A phenylalanine in one of the helices of rhodanese-like protein P15, from Pseudomonadota, is the landmark of this site. It belongs to a hydrophobic patch bordered by acidic side chains, arginines and a loop tryptophan.

Target sequence: MTKSVRNLAPQDAFHFLQKNPQAVLIDVRSEMEFLFVGHPKEALTIPWRDDPDWEINPDFLCRVRRATSLNRPVLLICRSGHRSLEAGQYLQANGFSAVYNVAHGFEGDLNDQHRRSSLNGWRFDGLPWEQI

Starting minibinder: SFRRRRAELWARLKEAAAELLALLEAGRFLPGDVFTHEDPDGSGFEAEAREGSVVLAFRLASPDNPEDAGRPSDVVIISPETLKAILREVLAR

Structure prediction before any mutation:
């Protein structure tokens, strides 16, 4: 049976990765976001959409297939959870059986003051992340 | 084409990175100085020197996600050494 893309809160995604060493975390943000904003520790970087045109990366599926296999769990993270959900739906349509989206992403949702990492997200939760 | 336009964007980013790295290495990026790089699509970064640290802001101009459209990333406060490492990584790509 085909499974739908399941959302996991960042804490649950982190615990999933700890308990399932075969699982991979893929950061689908742009290369510039990965470098300048910081990123989850040990995430693989495979952009789903990238500058300048924000078109789907034509190498995305190929690079994911090289990084893992169709039966291994794939957890996807982006800025706030939208790009990674789209990428997850694409992977599932292309034969990946265990695809998860990290809800709220790395930076999380904007608060009333138009700031991120103040309500939710991987970084707000204090999960491992790094610059470089 | 996509690859050529991406290469042009990265070439401009590399020029900015080399310029800021040179200022940092020469000790000429002093508290209160601001370095700004903006690409034609409006994305880019801004670095503000502080005593012993740098405030780094990143802008993402045109995401497909309406919730992210036009909103900058939150700032990060990093060391000058971390900023140099970021800039060197940009130059290496």
């Amino acid at each position: 049976m085909t499974k739908s893309v399941r959302n996991l809160a960042p804490q649950d995604a982190f615990h999933f990765l700890q308990k399932n060493p075969q699982a991979v975390l893929i950061d689908v943000r742009s290369e510039m976001e990965f470098l300048f904003v910081g990123h989850p520790k040990e995430a693989l970087t495979i952009p789903w959409r990238d500058d300048p045109d924000w078109e789907i990366n034509p190498d995305f599926l190929c690079r994911v297939r090289r990084a893992t296999s169709l039966n291994r769990p794939v957890l996807l993270i982006c800025r706030s959870g939208h790009r990674s959900l789209e990428a997850g739906q694409y992977l599932q349509a292309n034969g990946f059986s265990a695809v998860y989206n990290v809800a709220h992403g790395f930076e999380g949702d904007l608060n009333d003051q138009h700031r991120r990492s103040s309500l939710n997200g991987w970084r707000f939760d204090g999960l491992p992340w790094e610059q470089i | 084409s996509f690859r050529r336009r991406r290469a042009e964007l990265w070439a401009r980013l590399k020029e900015a990175a080399a310029e800021l790295l040179a200022l940092l290495e020469a000790g000429r990026f002093l508290p209160g100085d601001v370095f700004t790089h903006e690409d034609p699509d409006g994305s880019g970064f801004e670095a503000e020197a502080r005593e012993g640290s740098v405030v780094l802001a990143f802008r993402l101009a045109s995401p497909d996600n309406p919730e992210d459209a036009g909103r900058p990333s939150d700032v990060v406060i990093i060391s000058p050494e971390t900023l140099k490492a970021i800039l060197r990584e940009v130059l290496a790509r």

All structures and binding outcomes here are computed predictions, not measurements. Each step makes a change to the binder and is compared with the running best, which at first is the starting design.

Step 1 is I86W in helix 2, where the isoleucine rests against target F36, Q131 and I132. Given I86W, the model would expect greatly diminished binding. The tryptophan still reaches target F36 and I132, but binder L13 and F58 lose target M32, and binder L56 loses target F36. The bulky ring probably pries the hydrophobic surfaces apart, and new contacts elsewhere do not compensate. I86 stays.

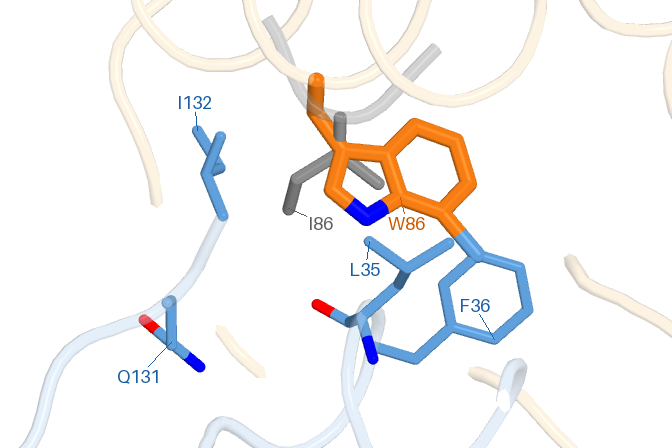
I86W beside target L35, F36, Q131 and I132, with the old side chain gray, the new one orange and target residues blue. The close-ups each come from a single predicted structure, whose polar contacts are dashed; only those that persist from model to model count as bonds in the text.

Step 2, E67R, reverses the charge of a loop residue lying against target H82. With E67R installed, the design is predicted to be an equivalent binder. The arginine only grazes H82, which suggests that this contact contributes little. Like the other ties, it is not carried forward.

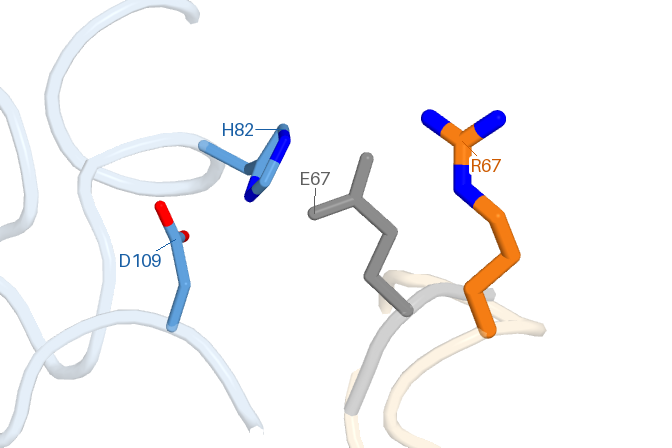
E67R near target H82 and D109.

Step 3 is R5D in helix 1, where the arginine forms a salt bridge with target D53. Under R5D, modelled binding is essentially unaffected. The aspartate touches target P52 and sits near the like-charged D53, while binder A61 gains a backbone hydrogen bond to target W54. Water may screen the charges, or the new bond may offset the loss.

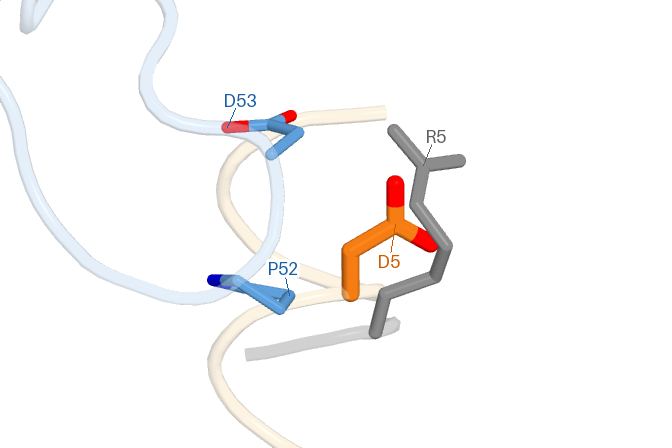
R5D with target P52 and D53.

Step 4, R71K, alters a loop residue that leans on target L110. R71K is predicted to leave binding about the same. Lysine keeps the contact, plausibly because both side chains offer a long aliphatic stalk.

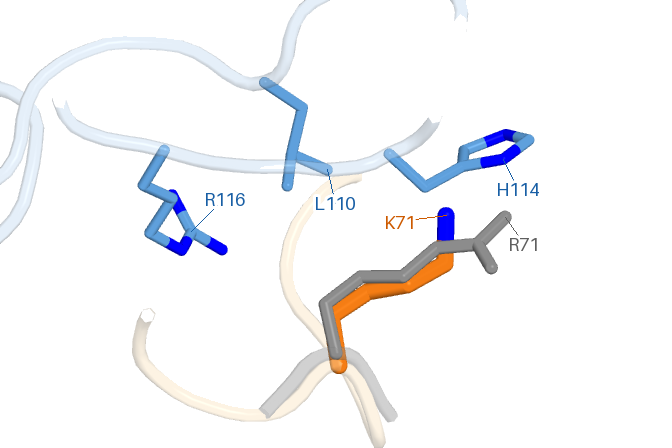
R71K among target L110, H114 and R116.

Step 5 is S73T in strand 4, where the serine touches target V37 and hydrogen bonds to target R79 and E107. Given S73T, expected binding is largely unaltered. Threonine sits against V37 and E107 without those hydrogen bonds, so they seem dispensable at this position in this pose.

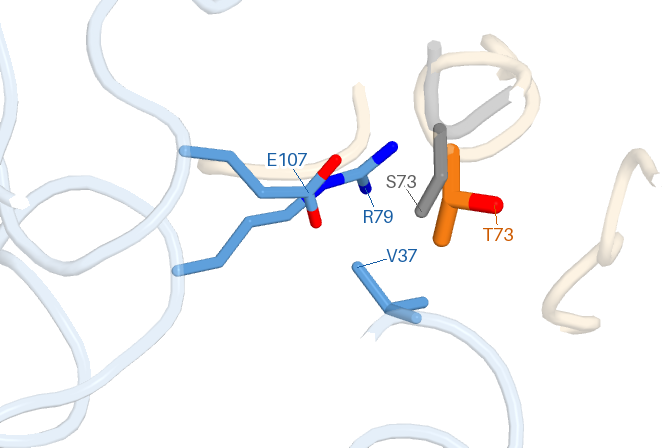
S73T with target V37, R79 and E107.

Step 6, P63I, replaces a loop proline that has no consistent contact with the target. With P63I installed, the model expects a comparable binder. Isoleucine merely brushes target W54, probably burying too little surface to matter.

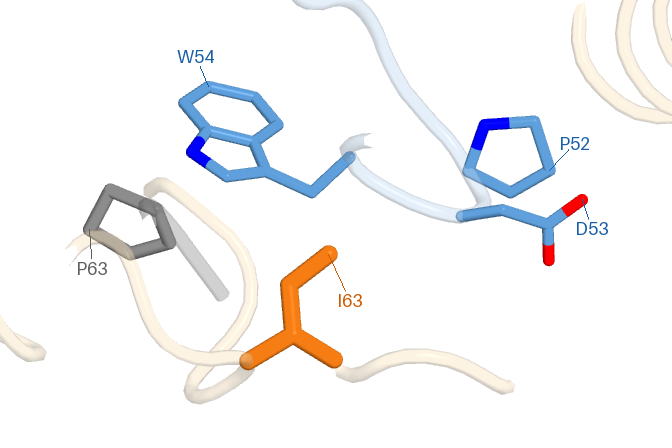
P63I near target P52, D53 and W54, with the old binder overlaid on the new pose.

Step 7 is D64F, next along the loop, where the aspartate makes glancing contact with target W54. Under D64F, predicted binding hardly moves. The phenylalanine lies against target R49 and W54, while binder E89 loses target L35. The gain and loss may cancel, or this edge of the site may offer little reward for packing.

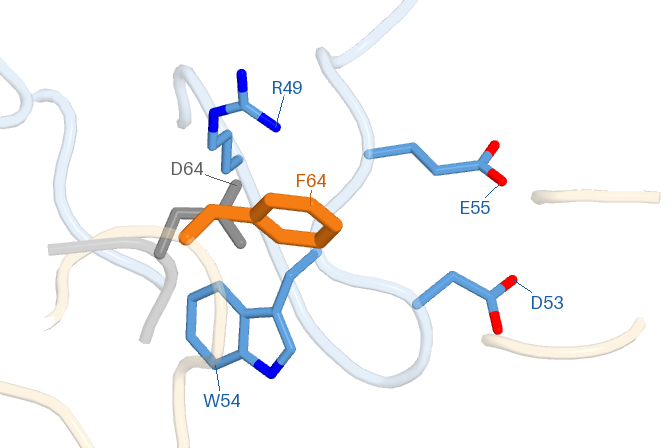
D64F with target R49, D53, W54 and E55.

Step 8, V75Y, enlarges a strand 4 residue that just reaches target R115. V75Y leaves computed binding much as it was. Tyrosine can stack on arginine, but here it makes only the same marginal contact, which likely explains the tie.

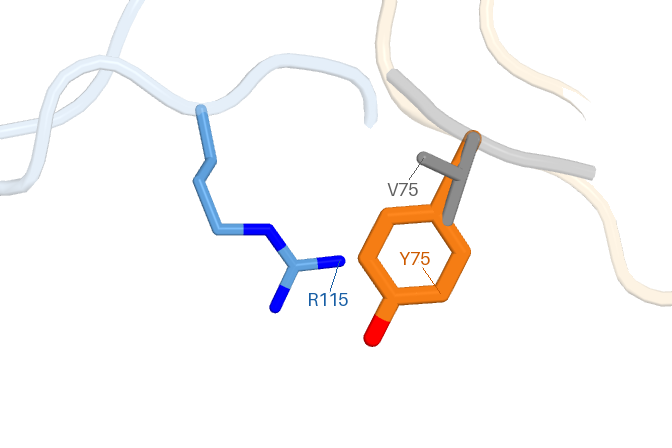
V75Y beside target R115.

Step 9 is D74S, also in strand 4. The aspartate makes a backbone hydrogen bond to target E107, pairs with target R115 and touches target R116. Given D74S, the model would expect improved binding, and this becomes the running best. Serine hydrogen bonds to E107 and gives up both arginine contacts. The pose adjusts too: binder V76 meets target V37 and binder D41 approaches target P52 and D53, while binder L13 leaves target F36. My reading is that a carboxylate so near E107 costs more than its salt bridge returns, whereas a small neutral hydroxyl fits comfortably.

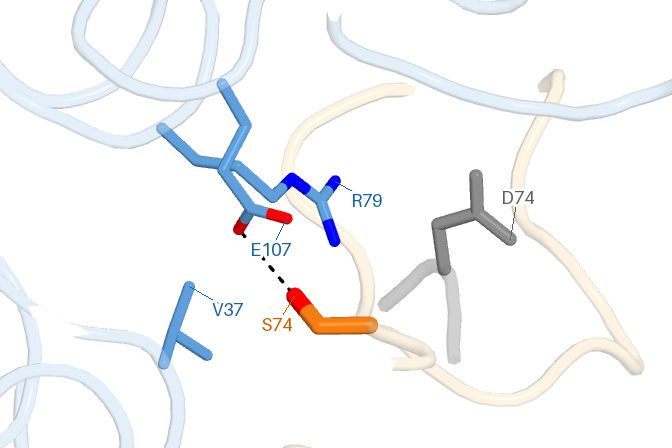
D74S with target V37, R79 and E107, the old binder overlaid on the new pose.

Step 10, N65S, shortens a loop asparagine that has no stable target partner in the running best. With N65S installed, predicted binding is equivalent. Serine skims target H82, binder A61 gains target D53 and binder E89 loses target L35, apparently with little net effect.

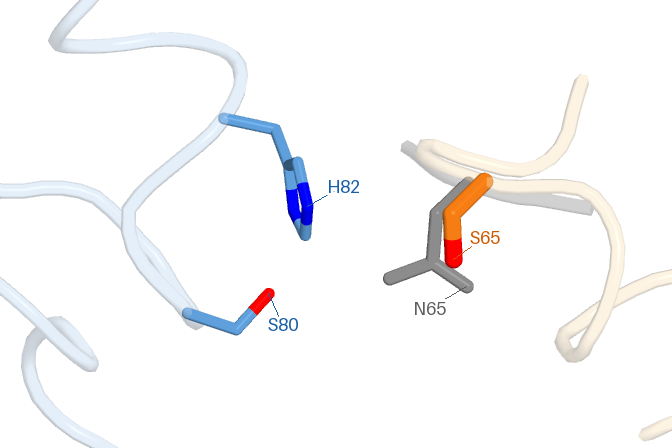
N65S near target S80 and H82.

Step 11 is L13I in helix 1, where the leucine contacts target M32. Under L13I, binding is expected to stay about level. Isoleucine keeps M32, which binder W10 now also touches, while binder F58 loses target V37. Either aliphatic isomer seems able to cover the methionine.

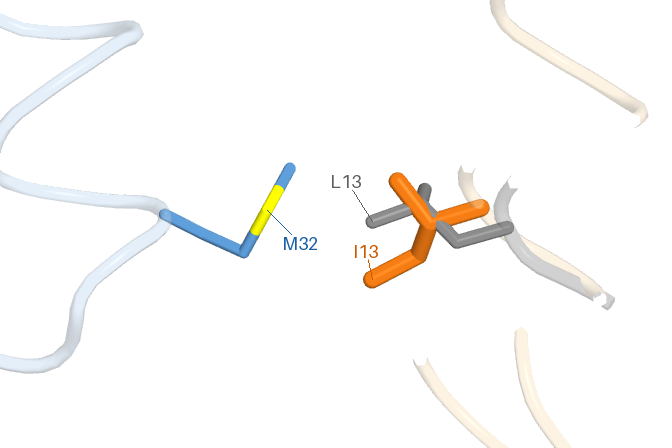
L13I against target M32.

Step 12, V76N, puts an amide in strand 4 where the valine rests on target V37. V76N strengthens predicted binding and joins D74S in the running best. Asparagine hydrogen bonds to the backbone of target V37 and to target R123 and Q131. Elsewhere, binder W10 picks up target L35, and binder L60 and N65 reach target R79. An amide both donates and accepts hydrogen bonds, so it probably satisfies polar groups that valine cannot. Even a hydrophobic neighbor has a backbone worth looking at.

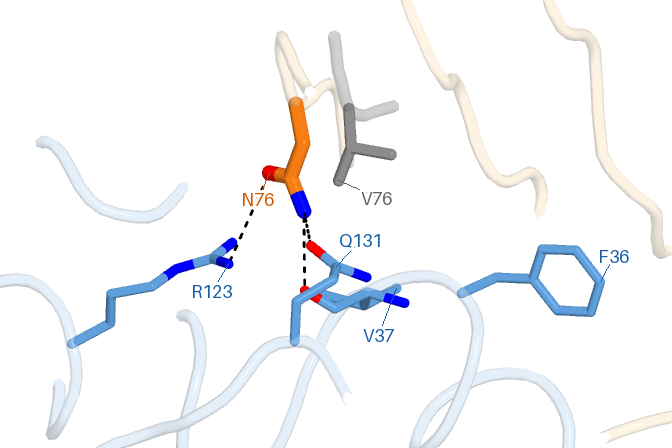
V76N among target F36, V37, R123 and Q131.

Step 13 is L60S, at a loop leucine touching target E33, W54 and R79. Given L60S, the model would expect roughly unaltered binding. Serine keeps only faint contact with them, but salt bridges appear from binder D64 to target R83 and from binder D68 to target R116. The loop may be trading packing for charge pairing.

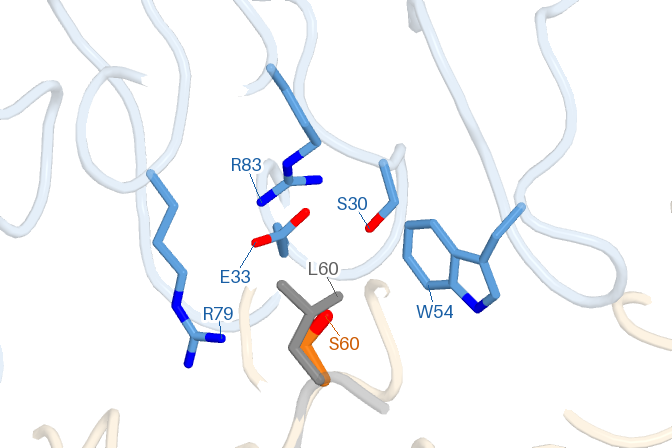
L60S with target S30, E33, W54, R79 and R83.

Step 14, F58R, changes the strand 3 residue that covers target M32, E33, F36 and V37. With F58R installed, the design is predicted to be an inferior binder, so F58 stays. Arginine retains M32 and finds a salt bridge with target D51, but abandons the rest, and binder N65 and E67 lose contacts as well. The ion pair apparently cannot replace a flat, nonpolar ring on this patch.

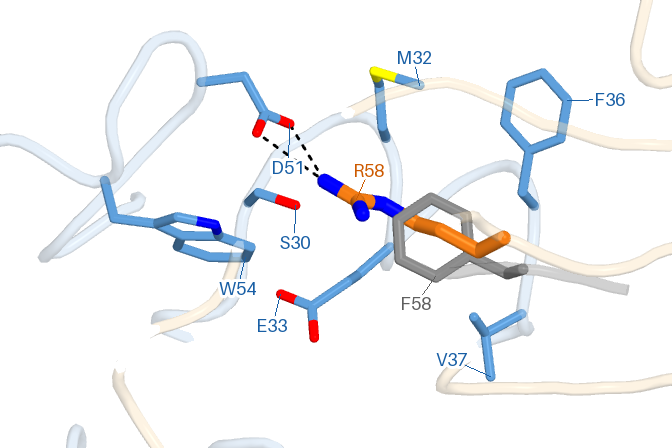
F58R with target M32, E33, F36, V37 and D51.

Step 15 is W10N in helix 1, where the tryptophan lies across target E31 and L35. Under W10N, modelled binding is worse, and the change is dropped. Asparagine makes no lasting target contact. It is presumably too short and polar to cover the surface that the indole buries.

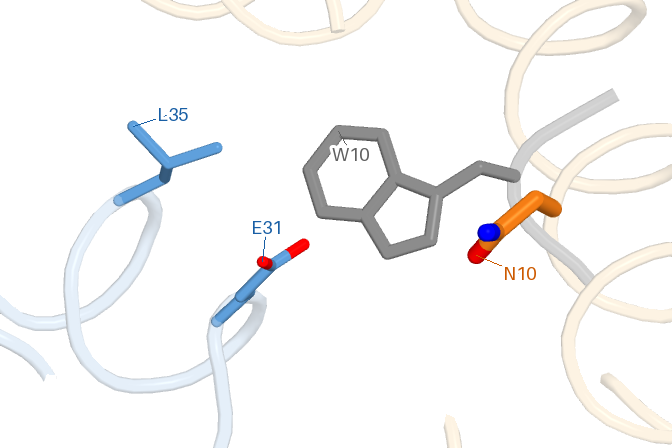
W10N beside target E31 and L35.

Step 16, D68L, replaces a loop aspartate that forms a salt bridge with target R79. D68L weakens predicted binding, so D68 is retained. Leucine settles against target L110, the salt bridge goes, and binder E67, R71 and S73 all lose contact with target H114. This suggests that the aspartate helps position the whole loop as well as pairing with the arginine.

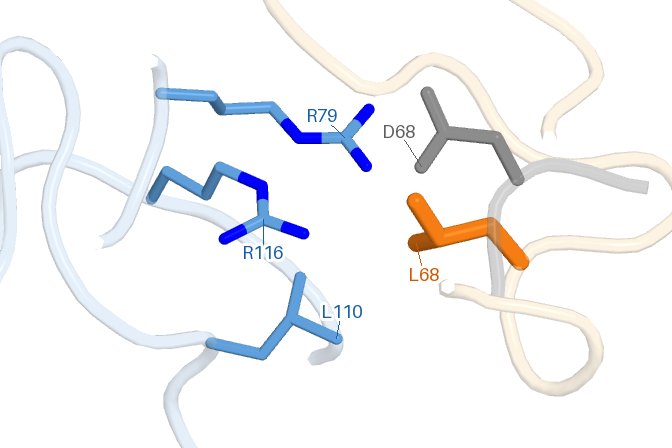
D68L among target R79, L110 and R116.

Step 17 is F2R, at the start of helix 1, where the phenylalanine touches target P58. Given F2R, expected binding is about the same. Arginine lies along target P52 and D53 and forms a salt bridge with the latter, while binder L60 and N65 lose target R79. Gains in one area may be balanced by losses in another.

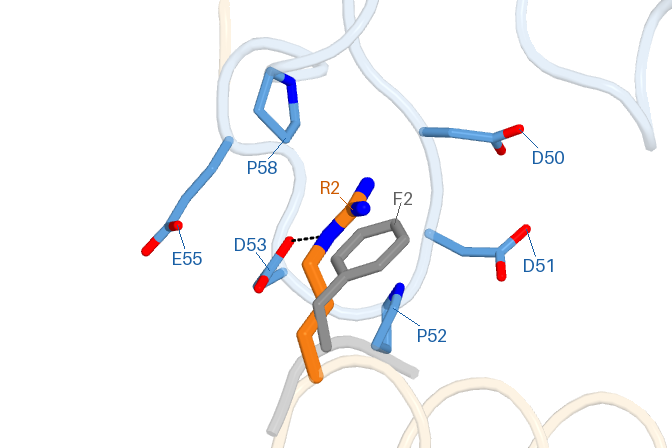
F2R near target P52, D53 and P58, with the old binder overlaid on the new pose.

Step 18, H37F, changes a strand 1 histidine with no regular target contact. With H37F installed, the model expects a superior binder, and this becomes the running best. The phenylalanine only brushes target M32, too little to explain the result. Binder S43, however, now touches M32 and hydrogen bonds to target D51. The ring may act indirectly by settling the neighboring loop, though that is a guess.

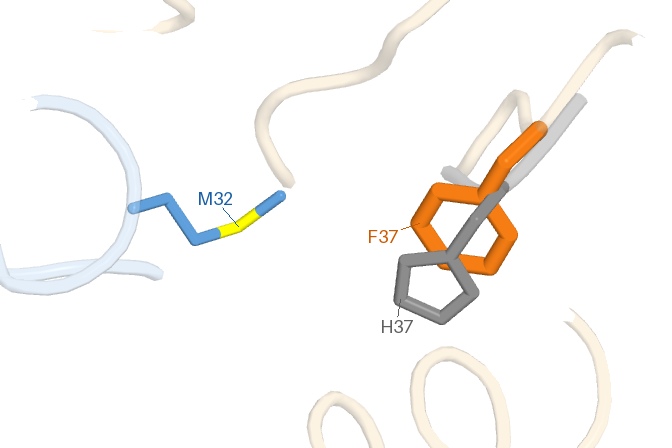
H37F near target M32.

Step 19 is D41F, at a loop aspartate in light contact with target D51 and P52. Under D41F, predicted binding is practically unaffected, and D41 stays. The ring scarcely reaches P52, so the position is probably too peripheral for its charge or size to count.

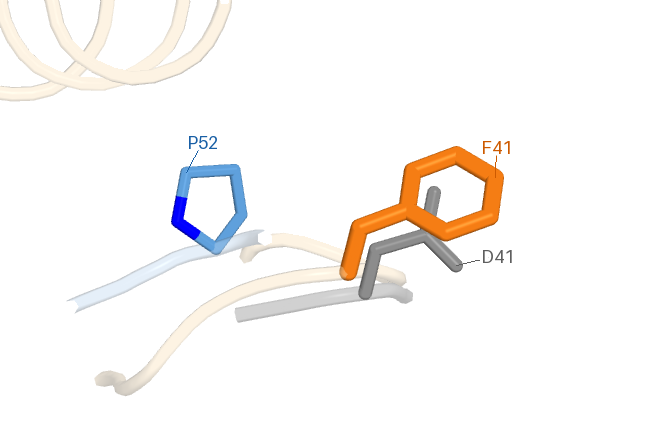
D41F beside target P52.

The best design overall is H37F+D74S+V76N, which is predicted to bind far better than the start and has a confidently modelled interface.

Its sequence: SFRRRRAELWARLKEAAAELLALLEAGRFLPGDVFTFEDPDGSGFEAEAREGSVVLAFRLASPDNPEDAGRPSSVNIISPETLKAILREVLAR

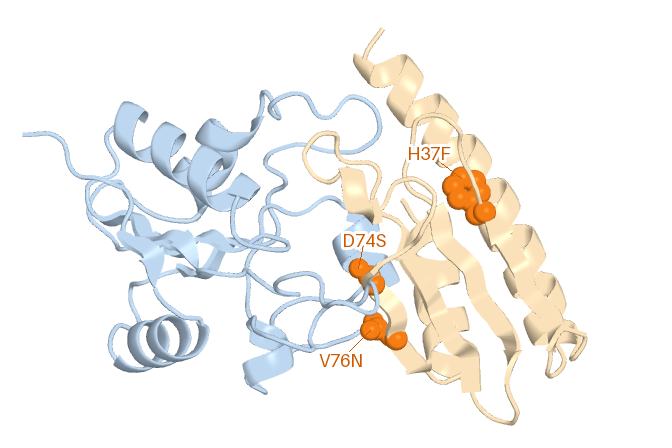
The final complex, with the target pale blue, the binder pale orange and side chains that differ from the start as orange spheres.

For your own designs, the predictions favor a well-fitted hydrophobic cover over target M32, L35, F36 and V37. That means aromatic rings at binder 10 and 58, isoleucine at 86, and leucine or isoleucine at 13, with binder F45, L56 and V90 also surrounding target F36. Phenylalanine at binder 37 is favored too, perhaps as indirect support.

Next to that patch they favor compact polar side chains: serine at binder 74 for target E107, asparagine at binder 76 for target R123, Q131 and the V37 backbone, and aspartate at binder 68 for target R79. Extra rings and charge swaps around the rim make little predicted difference. What the predictions argue against is crowding binder 86 with tryptophan, putting arginine at 58, shrinking 10 to a small polar residue, or trading the acid at 68 for a hydrophobic side chain.